Mutations in a nanobody against a bacterial plasmid stabilization protein

A helical glutamate, lying beside a nonpolar patch of leucine, phenylalanine and valine, marks the binding site on the target, a bacterial plasmid stabilization protein. The binder is a nanobody of 126 residues. All structures and binding effects are computed rather than measured, and may be mistaken.

Target sequence: MARVVYAARALSDFERIVGFLAEHEPELAELAVARISEAVSVLGRHPLIGRPAEQGLRELIISRGRTGYIALYRFLKAEDTVLVLALRHQREVGYVDADE

Starting nanobody: EVQLVESGGGLVQAGGSLRLFCAASGFKVGLRAMAWLRQAPGKRREWVADIRLLGVTYYADSVKDRFTISRDNAKNTVSLQMNSLKPEDTAIYFCARLPASASGNSGDRDAAPDYWGQGTQVTVSS

Predicted starting complex, target first:
Amino acid sequence: MARVVYAARALSDFERIVGFLAEHEPELAELAVARISEAVSVLGRHPLIGRPAEQGLRELIISRGRTGYIALYRFLKAEDTVLVLALRHQREVGYVDADE
Amino acid sequence: EVQLVESGGGLVQAGGSLRLFCAASGFKVGLRAMAWLRQAPGKRREWVADIRLLGVTYYADSVKDRFTISRDNAKNTVSLQMNSLKPEDTAIYFCARLPASASGNSGDRDAAPDYWGQGTQVTVSS
């Protein structure tokens, strides 16, 4: 089971996303924390589940209904370590993200 | 209204232990980065420890391996277990909430808290 480690950028991305929600919609913030945490924990068991991106990076798509997040990560095979590098909202408008 | 109330301070002999508690209201501690700070008389306030989302923790070098920060989301509390206390640990300890948009490296000490409590006194006698 791979170790999951967070870069500073990923932690501040997560805190920014959650902090905005918590100010206005605390229940949605709780759901976002739960969904993102659960999805990222899956990377420990399945480090290659995310879709490939440039330069050996991978993207984990984290969907919840019409909202979604993307975690950018790298699997360091020699160290059996998943390094989560960044987190963001999906760029697409909510009504188009259902197929991801 | 955001409030943070610290408790658990007291007088303890060097080498002893204390556990501090911080009760939060007006927000959920599981949704924010939280910290403990301390201020000794005549000295600047210093960062002691913080706990980030996803449970990642950071400590000042002076307390590393002696102090443990933790969070109880069900009780909406943050705590600081302090072991192997030294007279140099004597200070008022404050529970603090870090800004949601704080950026920087692991253990960023420059992020100013947006709320902090009245503090609880810890006195370590030699």
């Amino acid at each position: 089971m791979a170790r999951v480690v967070y870069a500073a950028r990923a932690l501040s991305d997560f805190e920014r996303i959650v902090g905005f929600l918590a100010e206005h919609e605390p229940e949605l913030a709780e759901l976002a924390v739960a969904r993102i945490s659960e999805a990222v924990s899956v990377l420990g068991r399945h480090p290659l589940i995310g879709r490939p991106a440039e330069q050996g990076l991978r993207e984990l798509i984290i969907s919840r209904g019409r909202t979604g997040y993307i975690a950018l990560y790298r699997f360091l095979k020699a160290e059996d370590t998943v390094l989560v590098l960044a987190l963001r909202h999906q760029r697409e408008v909510g009504y188009v993200d259902a197929d991801e | 209204e955001v409030q943070l109330v610290e408790s658990g301070g007291g007088l303890v002999q060097a080498g002893g232990s204390l556990r501090l508690f911080c009760a939060a209201s007006g927000f959920k501690v599981g949704l924010r980065a939280m910290a403990w700070l301390r201020q000794a008389p005549g000295k600047r306030r210093e960062w002691v420890a913080d706990i980030r989302l996803l449970g990642v923790t950071y400590y000042a070098d002076s307390v590393k391996d002696r102090f443990t920060i933790s969070r109880d989301n069900a009780k909406n509390t943050v705590s600081l277990q302090m072991n192997s206390l030294k007279p140099e640990d004597t200070a008022i300890y404050f529970c603090a909430r870090l800004p949601a948009s704080a950026s920087g490296n692991s253990g960023d000490r420059d992020a100013a808290p947006d709320y902090w409590g009245q503090g609880t006194q810890v006195t370590v006698s030699s």

Numbering is sequential along each chain, not by an antibody scheme. Each variant is compared with the baseline, the best design so far, and its mutations are kept only where stated. Target residues are labelled as such, and all others belong to the nanobody.

V56T/S103P alters a CDR2 valine resting on target L11 and a CDR3 serine with no lasting contact. The pair is predicted to destabilize binding. T56 still meets target L11, so its hydroxyl may suit that nonpolar neighbour poorly, or proline may constrain CDR3.

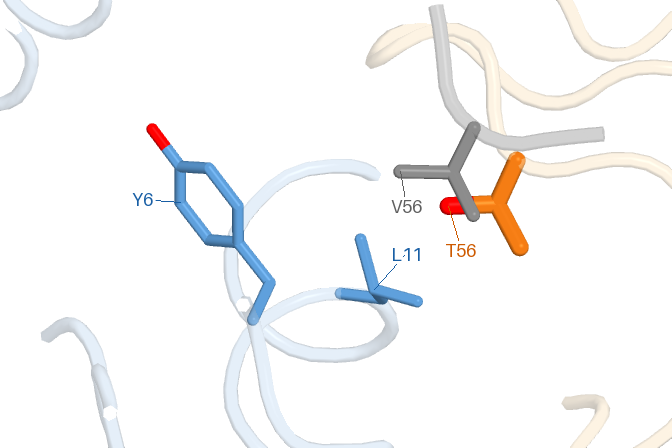
V56T beside target Y6 and L11, with the old side chain gray, the new one orange and target residues blue. Only one of the repeated predictions is pictured each time, with dashes for its possible hydrogen bonds; the text goes by what most predictions agree on, which may be fewer bonds.

L31N/S103Y changes the same serine and the CDR1 leucine that covers target V18, A22, A29, E30 and V33. This variant is expected to bind much more loosely. It cannot be placed reliably, plausibly because a polar amide replaces leucine against a largely hydrophobic surface.

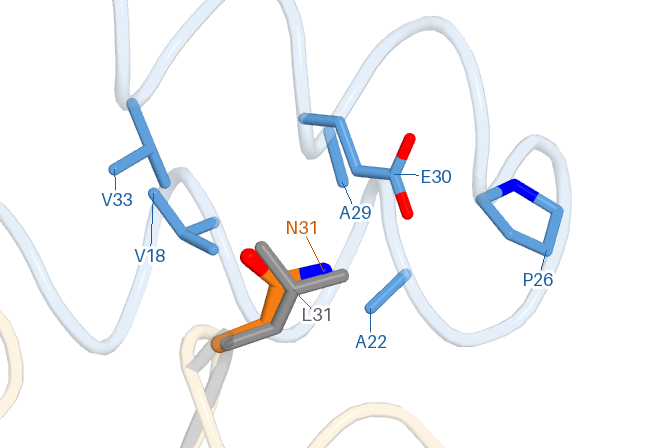
L31N, overlaid on the earlier design's pose, with target V18, A22, A29, E30 and V33.

R52K/N105W replaces the CDR2 arginine salt-bridged to target E15 and a CDR3 asparagine with no steady partner. In the predictions, it greatly underperforms the baseline, and its position is uncertain. Lysine retains the charge, so arginine's reach and branched tip may matter, although the bulky tryptophan could also be responsible.

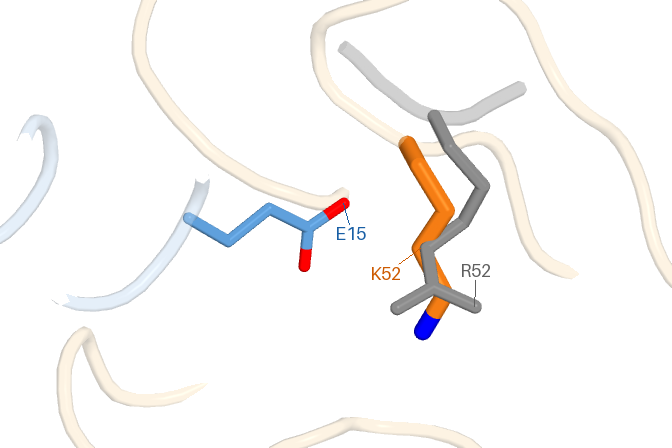
R52K beside target E15.

K28P/R52H changes both salt-bridging residues, K28 in CDR1 facing target E30 and R52 facing target E15. The computed effect on binding is strongly destabilizing. No dependable arrangement emerges, perhaps because neither proline nor a mostly neutral histidine complements a glutamate.

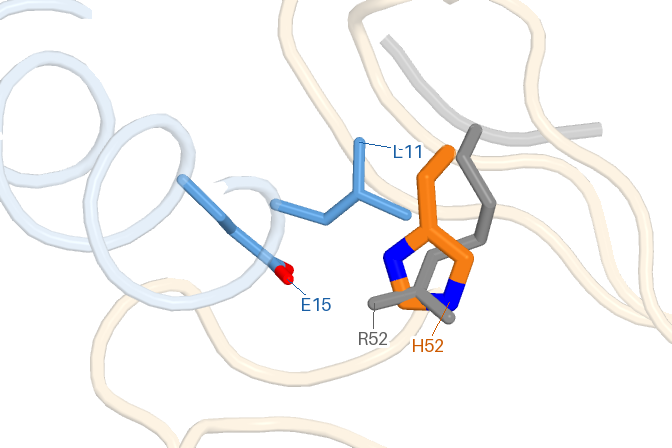
R52H with target L11 and E15.

A33H/R52Y places rings at two positions near target E15, which A33 grazes and R52 pairs with. The nanobody is predicted to bind more loosely. Its placement is unresolved, but lost charge and crowding are both plausible causes.

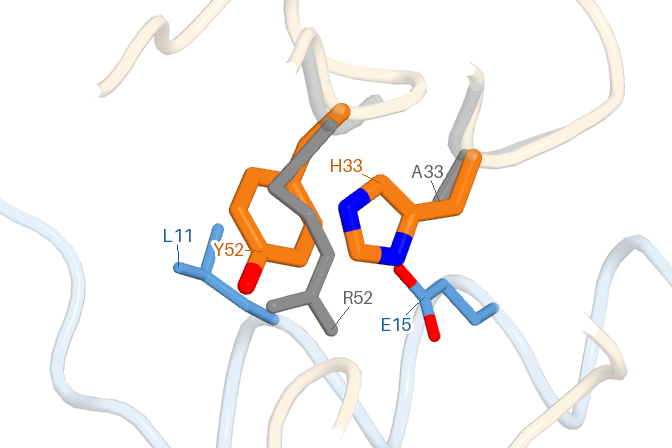
R52Y and A33H near target L11 and E15.

R52H/A102S alters the salt-bridging arginine and a CDR3 alanine that brushes target S12. As modelled, it underperforms the baseline. There is again no trustworthy pose, and histidine is probably too short and too weakly charged to stand in for arginine.

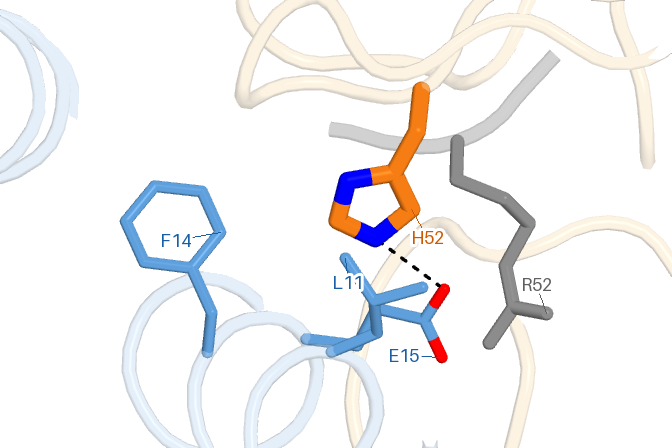
R52H among target L11, F14 and E15.

L54I/A111I changes a CDR2 leucine lying against target Y6, F14 and S37, plus a CDR3 alanine outside the interface. The pair is predicted to stabilize binding and becomes the baseline. I54 keeps both aromatic contacts and exchanges target S37 for target L11, while target S12 gains a hydrogen bond with R52 and a backbone hydrogen bond with G104. Isoleucine's branching may reseat the loop, though I111, which has no steady contact, could act indirectly.

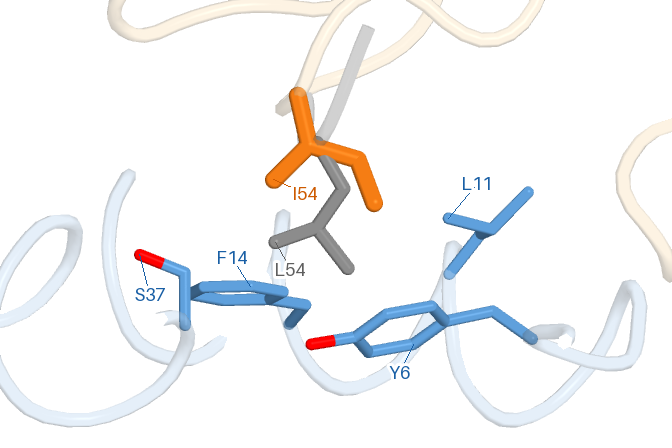
L54I with target Y6, L11, F14 and S37.

L31R/R52H replaces the leucine on target V18, A22, A29 and E30, and the arginine now engaging target L11, S12 and E15. Much looser binding is expected. The complex is poorly defined, consistent with losing both a hydrophobic contact and a salt bridge.

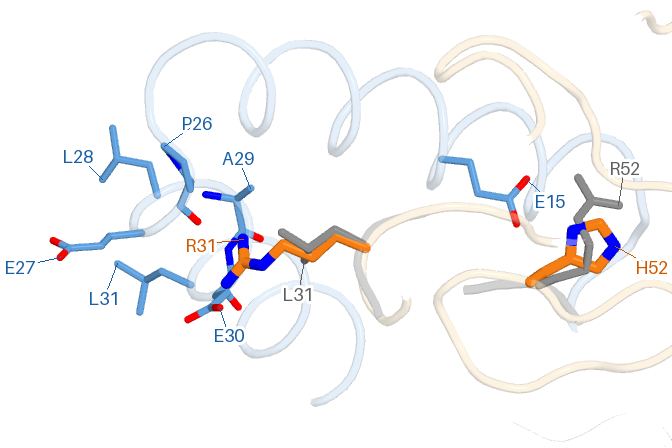
L31R and R52H, overlaid on the earlier design's pose, with target E15, P26, A29 and E30.

L53G/G107M removes a CDR2 side chain that contacts target F14, E15, V18 and V33, and enlarges a noncontacting CDR3 glycine. L53 also has a backbone hydrogen bond to target E15. The variant falls far below the baseline in predicted binding. G53 only skims the surface, M107 finds no partner, and the R52 bond to target S12 disappears, as do the I54 and V56 contacts with target L11. Glycine probably leaves a cavity and loosens CDR2.

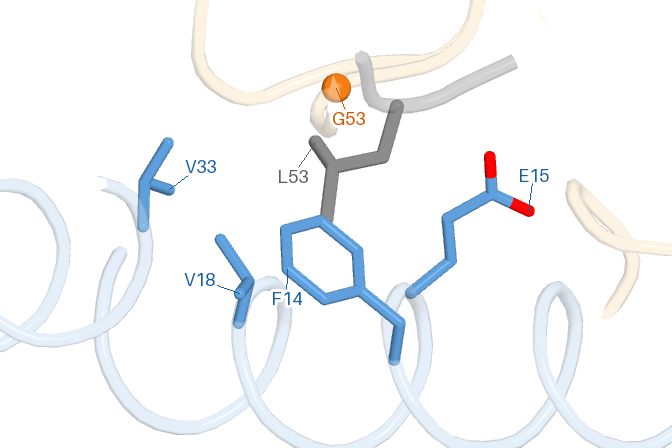
L53G with target F14, E15, V18 and V33.

K28T/A112E changes the lysine paired with target E30 and a CDR3 alanine without stable contacts. The modelled effect on binding is destabilizing. Neither new residue engages the target, and R52 loses its bond to target S12. The missing salt bridge is a likely cause, since threonine is short and uncharged.

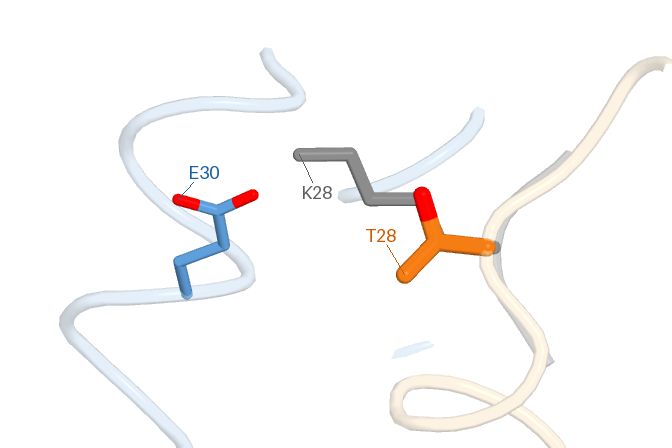
K28T beside target E30.

G30S/P113Y alters CDR1 and CDR3 residues that make no persistent contact. The variant is predicted to bind more tightly, and both mutations are carried forward. Neither new residue holds the target, and the G104 backbone bond to target S12 is lost, so the contacts do not explain the gain.

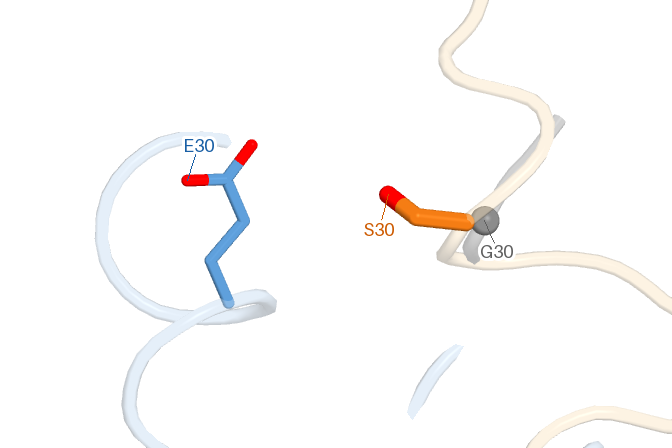
G30S near target E30.

A33H/R52S changes the alanine grazing target E15 and the arginine spanning target L11, S12 and E15. It is computed to underperform the baseline by a wide margin. No reliable placement is found, and serine presumably cannot supply arginine's reach or charge.

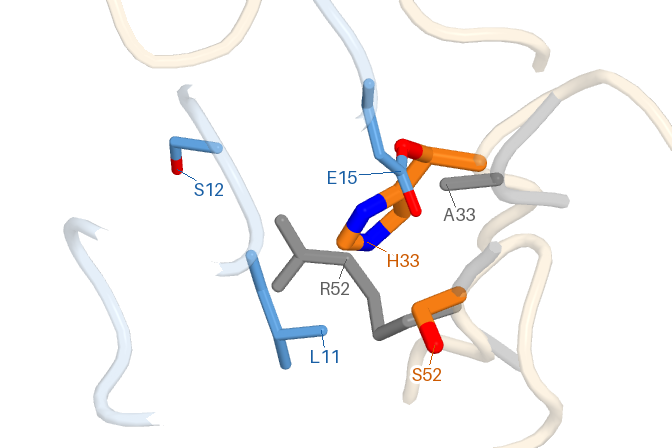
R52S and A33H with target L11, S12 and E15.

I54L/L98I restores leucine where I54 touches target Y6, L11 and F14, and changes a noncontacting CDR3 leucine. The predicted effect on binding is destabilizing. L54 trades target L11 for target S37, while L31 gains contact with target A22 and G104 recovers its bond to target S12. Together with the earlier exchange, this suggests that isoleucine fits better than leucine, although neither comparison isolates it.

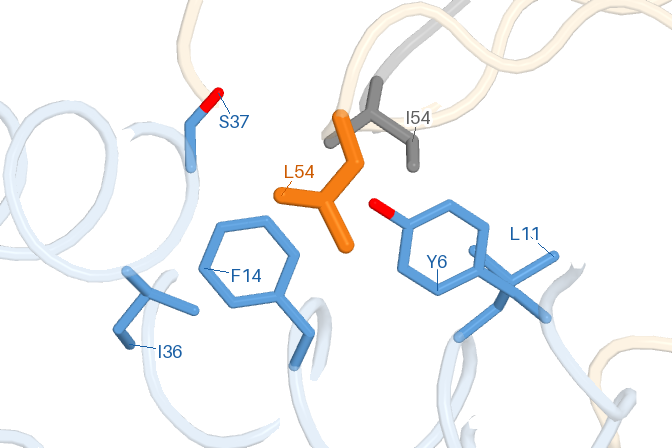
I54L among target Y6, L11, F14, I36 and S37.

R52Y/N105V replaces the arginine bonded to target S12 and E15, and an asparagine lightly touching target A8. The nanobody is expected to bind far more loosely. Its orientation is uncertain, and the likely difficulty is that tyrosine offers bulk but no positive charge.

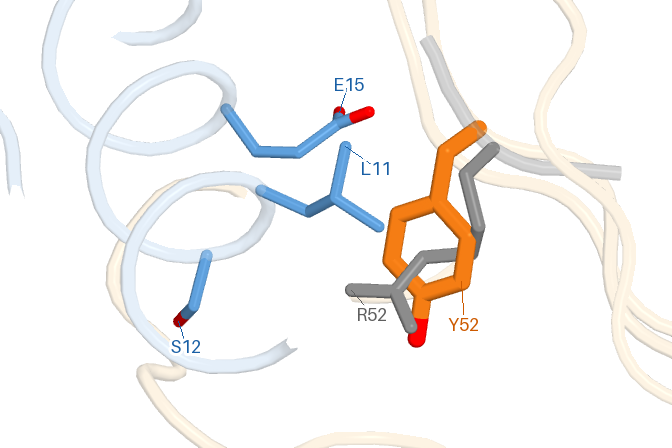
R52Y with target L11, S12 and E15.

S30G/L53Q reverts the noncontacting serine and changes the leucine on target F14, E15, V18 and V33. In the predictions, it falls well short of the baseline. G30 grazes target V33, and Q53 rests only on target E15. R52, V56 and A100 lose their links to target S12, L11 and G19, respectively, although V56 gains target Y6. As with glycine, losing nonpolar packing at position 53 appears to unsettle other contacts.

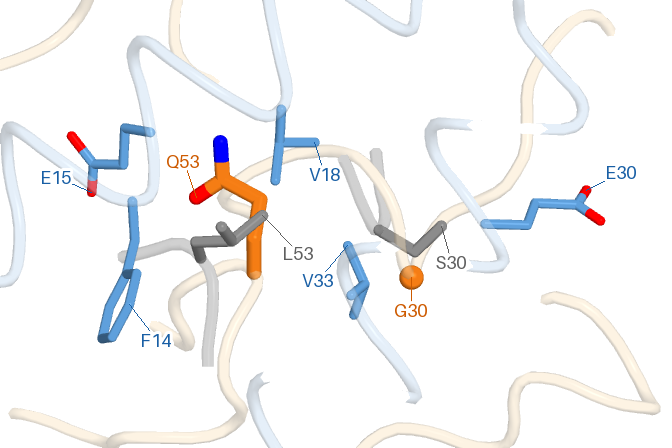
L53Q and S30G with target F14, E15, V18, E30 and V33.

Y58E/A102V alters a CDR2 tyrosine lying on target L11 and the alanine brushing target S12. The pair is computed to destabilize binding. Neither replacement keeps a steady contact, and a carboxylate is probably a poor substitute for a ring against leucine.

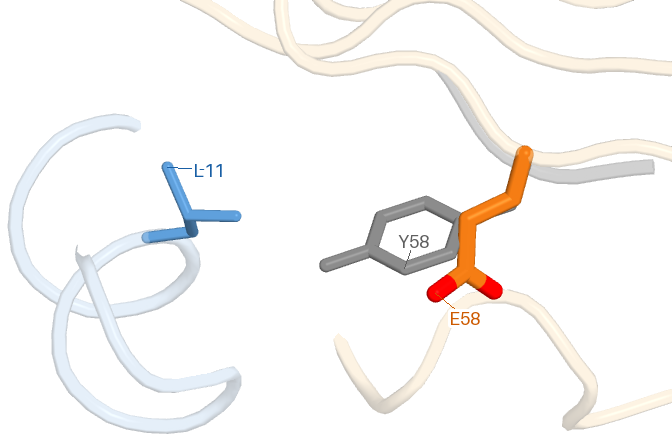
Y58E beside target L11.

I54E/G104Y changes the isoleucine on target Y6, L11 and F14, and a CDR3 glycine now just touching target S12. Tighter binding is predicted, and this variant becomes the baseline. E54 stays against target Y6 and F14 and hydrogen-bonds to target S37. Y104 forms a backbone hydrogen bond to target S12 and a further hydrogen bond to target E15. These bonds may outweigh the lost contacts of L53 with target V33 and A100 with target G19, but neither mutation can be credited alone.

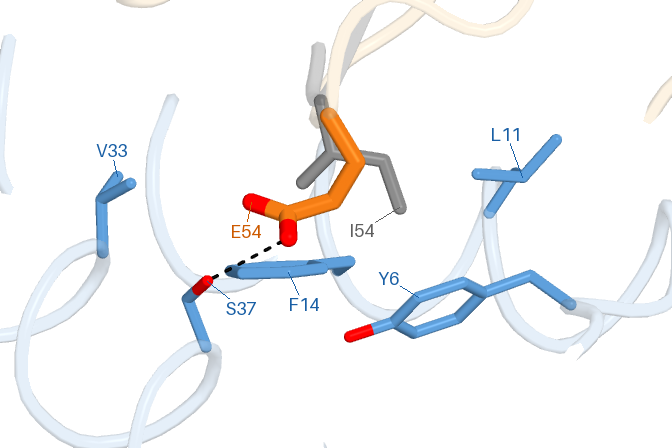
I54E with target Y6, L11, F14, V33 and S37.

E54N/N105S replaces the glutamate bonded to target S37 and the asparagine skimming target A8. As modelled, it underperforms the baseline. N54 touches target Y6, L11 and F14 without that bond, and S105 still skims target A8. L53 regains target V33, but R52 loses its bond to target S12 and its packing against target E15, and V56 leaves target L11. Asparagine may be too short to reach target S37.

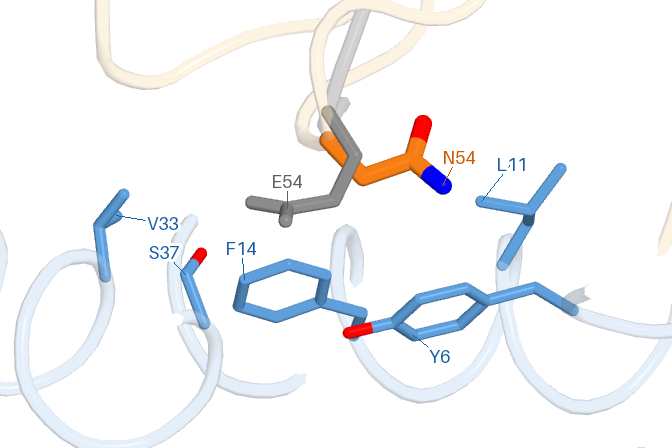
E54N with target Y6, L11, F14, V33 and S37.

R52S/Y104T changes the two residues that each bond to both target S12 and target E15. The predicted effect on binding is strongly destabilizing. No convincing pose remains, probably because two short hydroxyl side chains cannot rebuild this polar network.

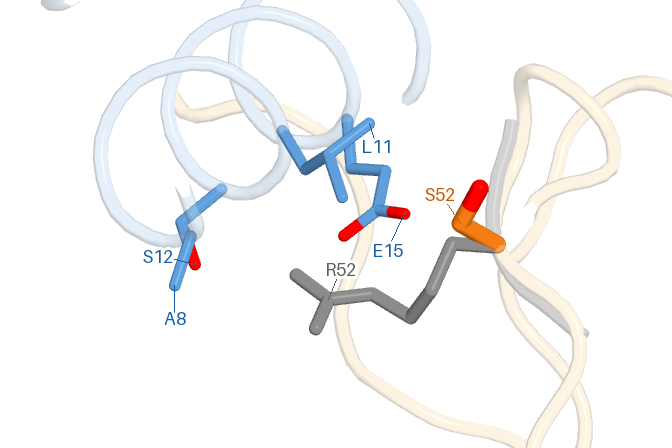
R52S, overlaid on the earlier design's pose, with target A8, L11, S12 and E15.

The best design overall is the I54E/G104Y variant, which differs from the start by G30S/L54E/G104Y/A111I/P113Y. Its predicted binding is far better than that of the starting nanobody, and its interface is modelled with confidence.

Final nanobody: EVQLVESGGGLVQAGGSLRLFCAASGFKVSLRAMAWLRQAPGKRREWVADIRLEGVTYYADSVKDRFTISRDNAKNTVSLQMNSLKPEDTAIYFCARLPASASYNSGDRDIAYDYWGQGTQVTVSS

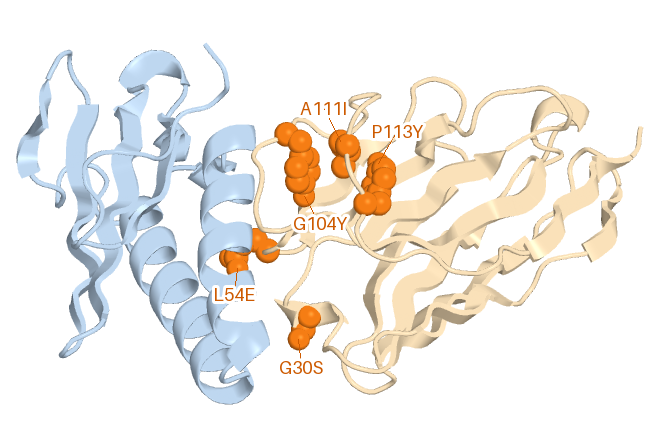
The final complex, with the target pale blue, the nanobody pale orange and side chains that differ from the start as orange spheres.

The predictions favor a binder that surrounds target E15 and S12 with polar partners, namely arginine at position 52 and tyrosine at 104, and that pairs a lysine at 28 with target E30. They also favor covering the adjacent nonpolar surface, with leucine at 53 on target F14 and V18, leucine at 31 on target V18 and A29, and valine at 56 and tyrosine at 58 on target L11. Position 54 accommodates isoleucine or glutamate against target Y6 and F14, with glutamate also bonding to target S37. The predictions argue against replacing R52, even with lysine, removing the charge at 28, putting glycine at 53 or asparagine at 54, and making 31, 53, 56 or 58 more polar. Because every variant carries two mutations, each of these single-position preferences remains an inference.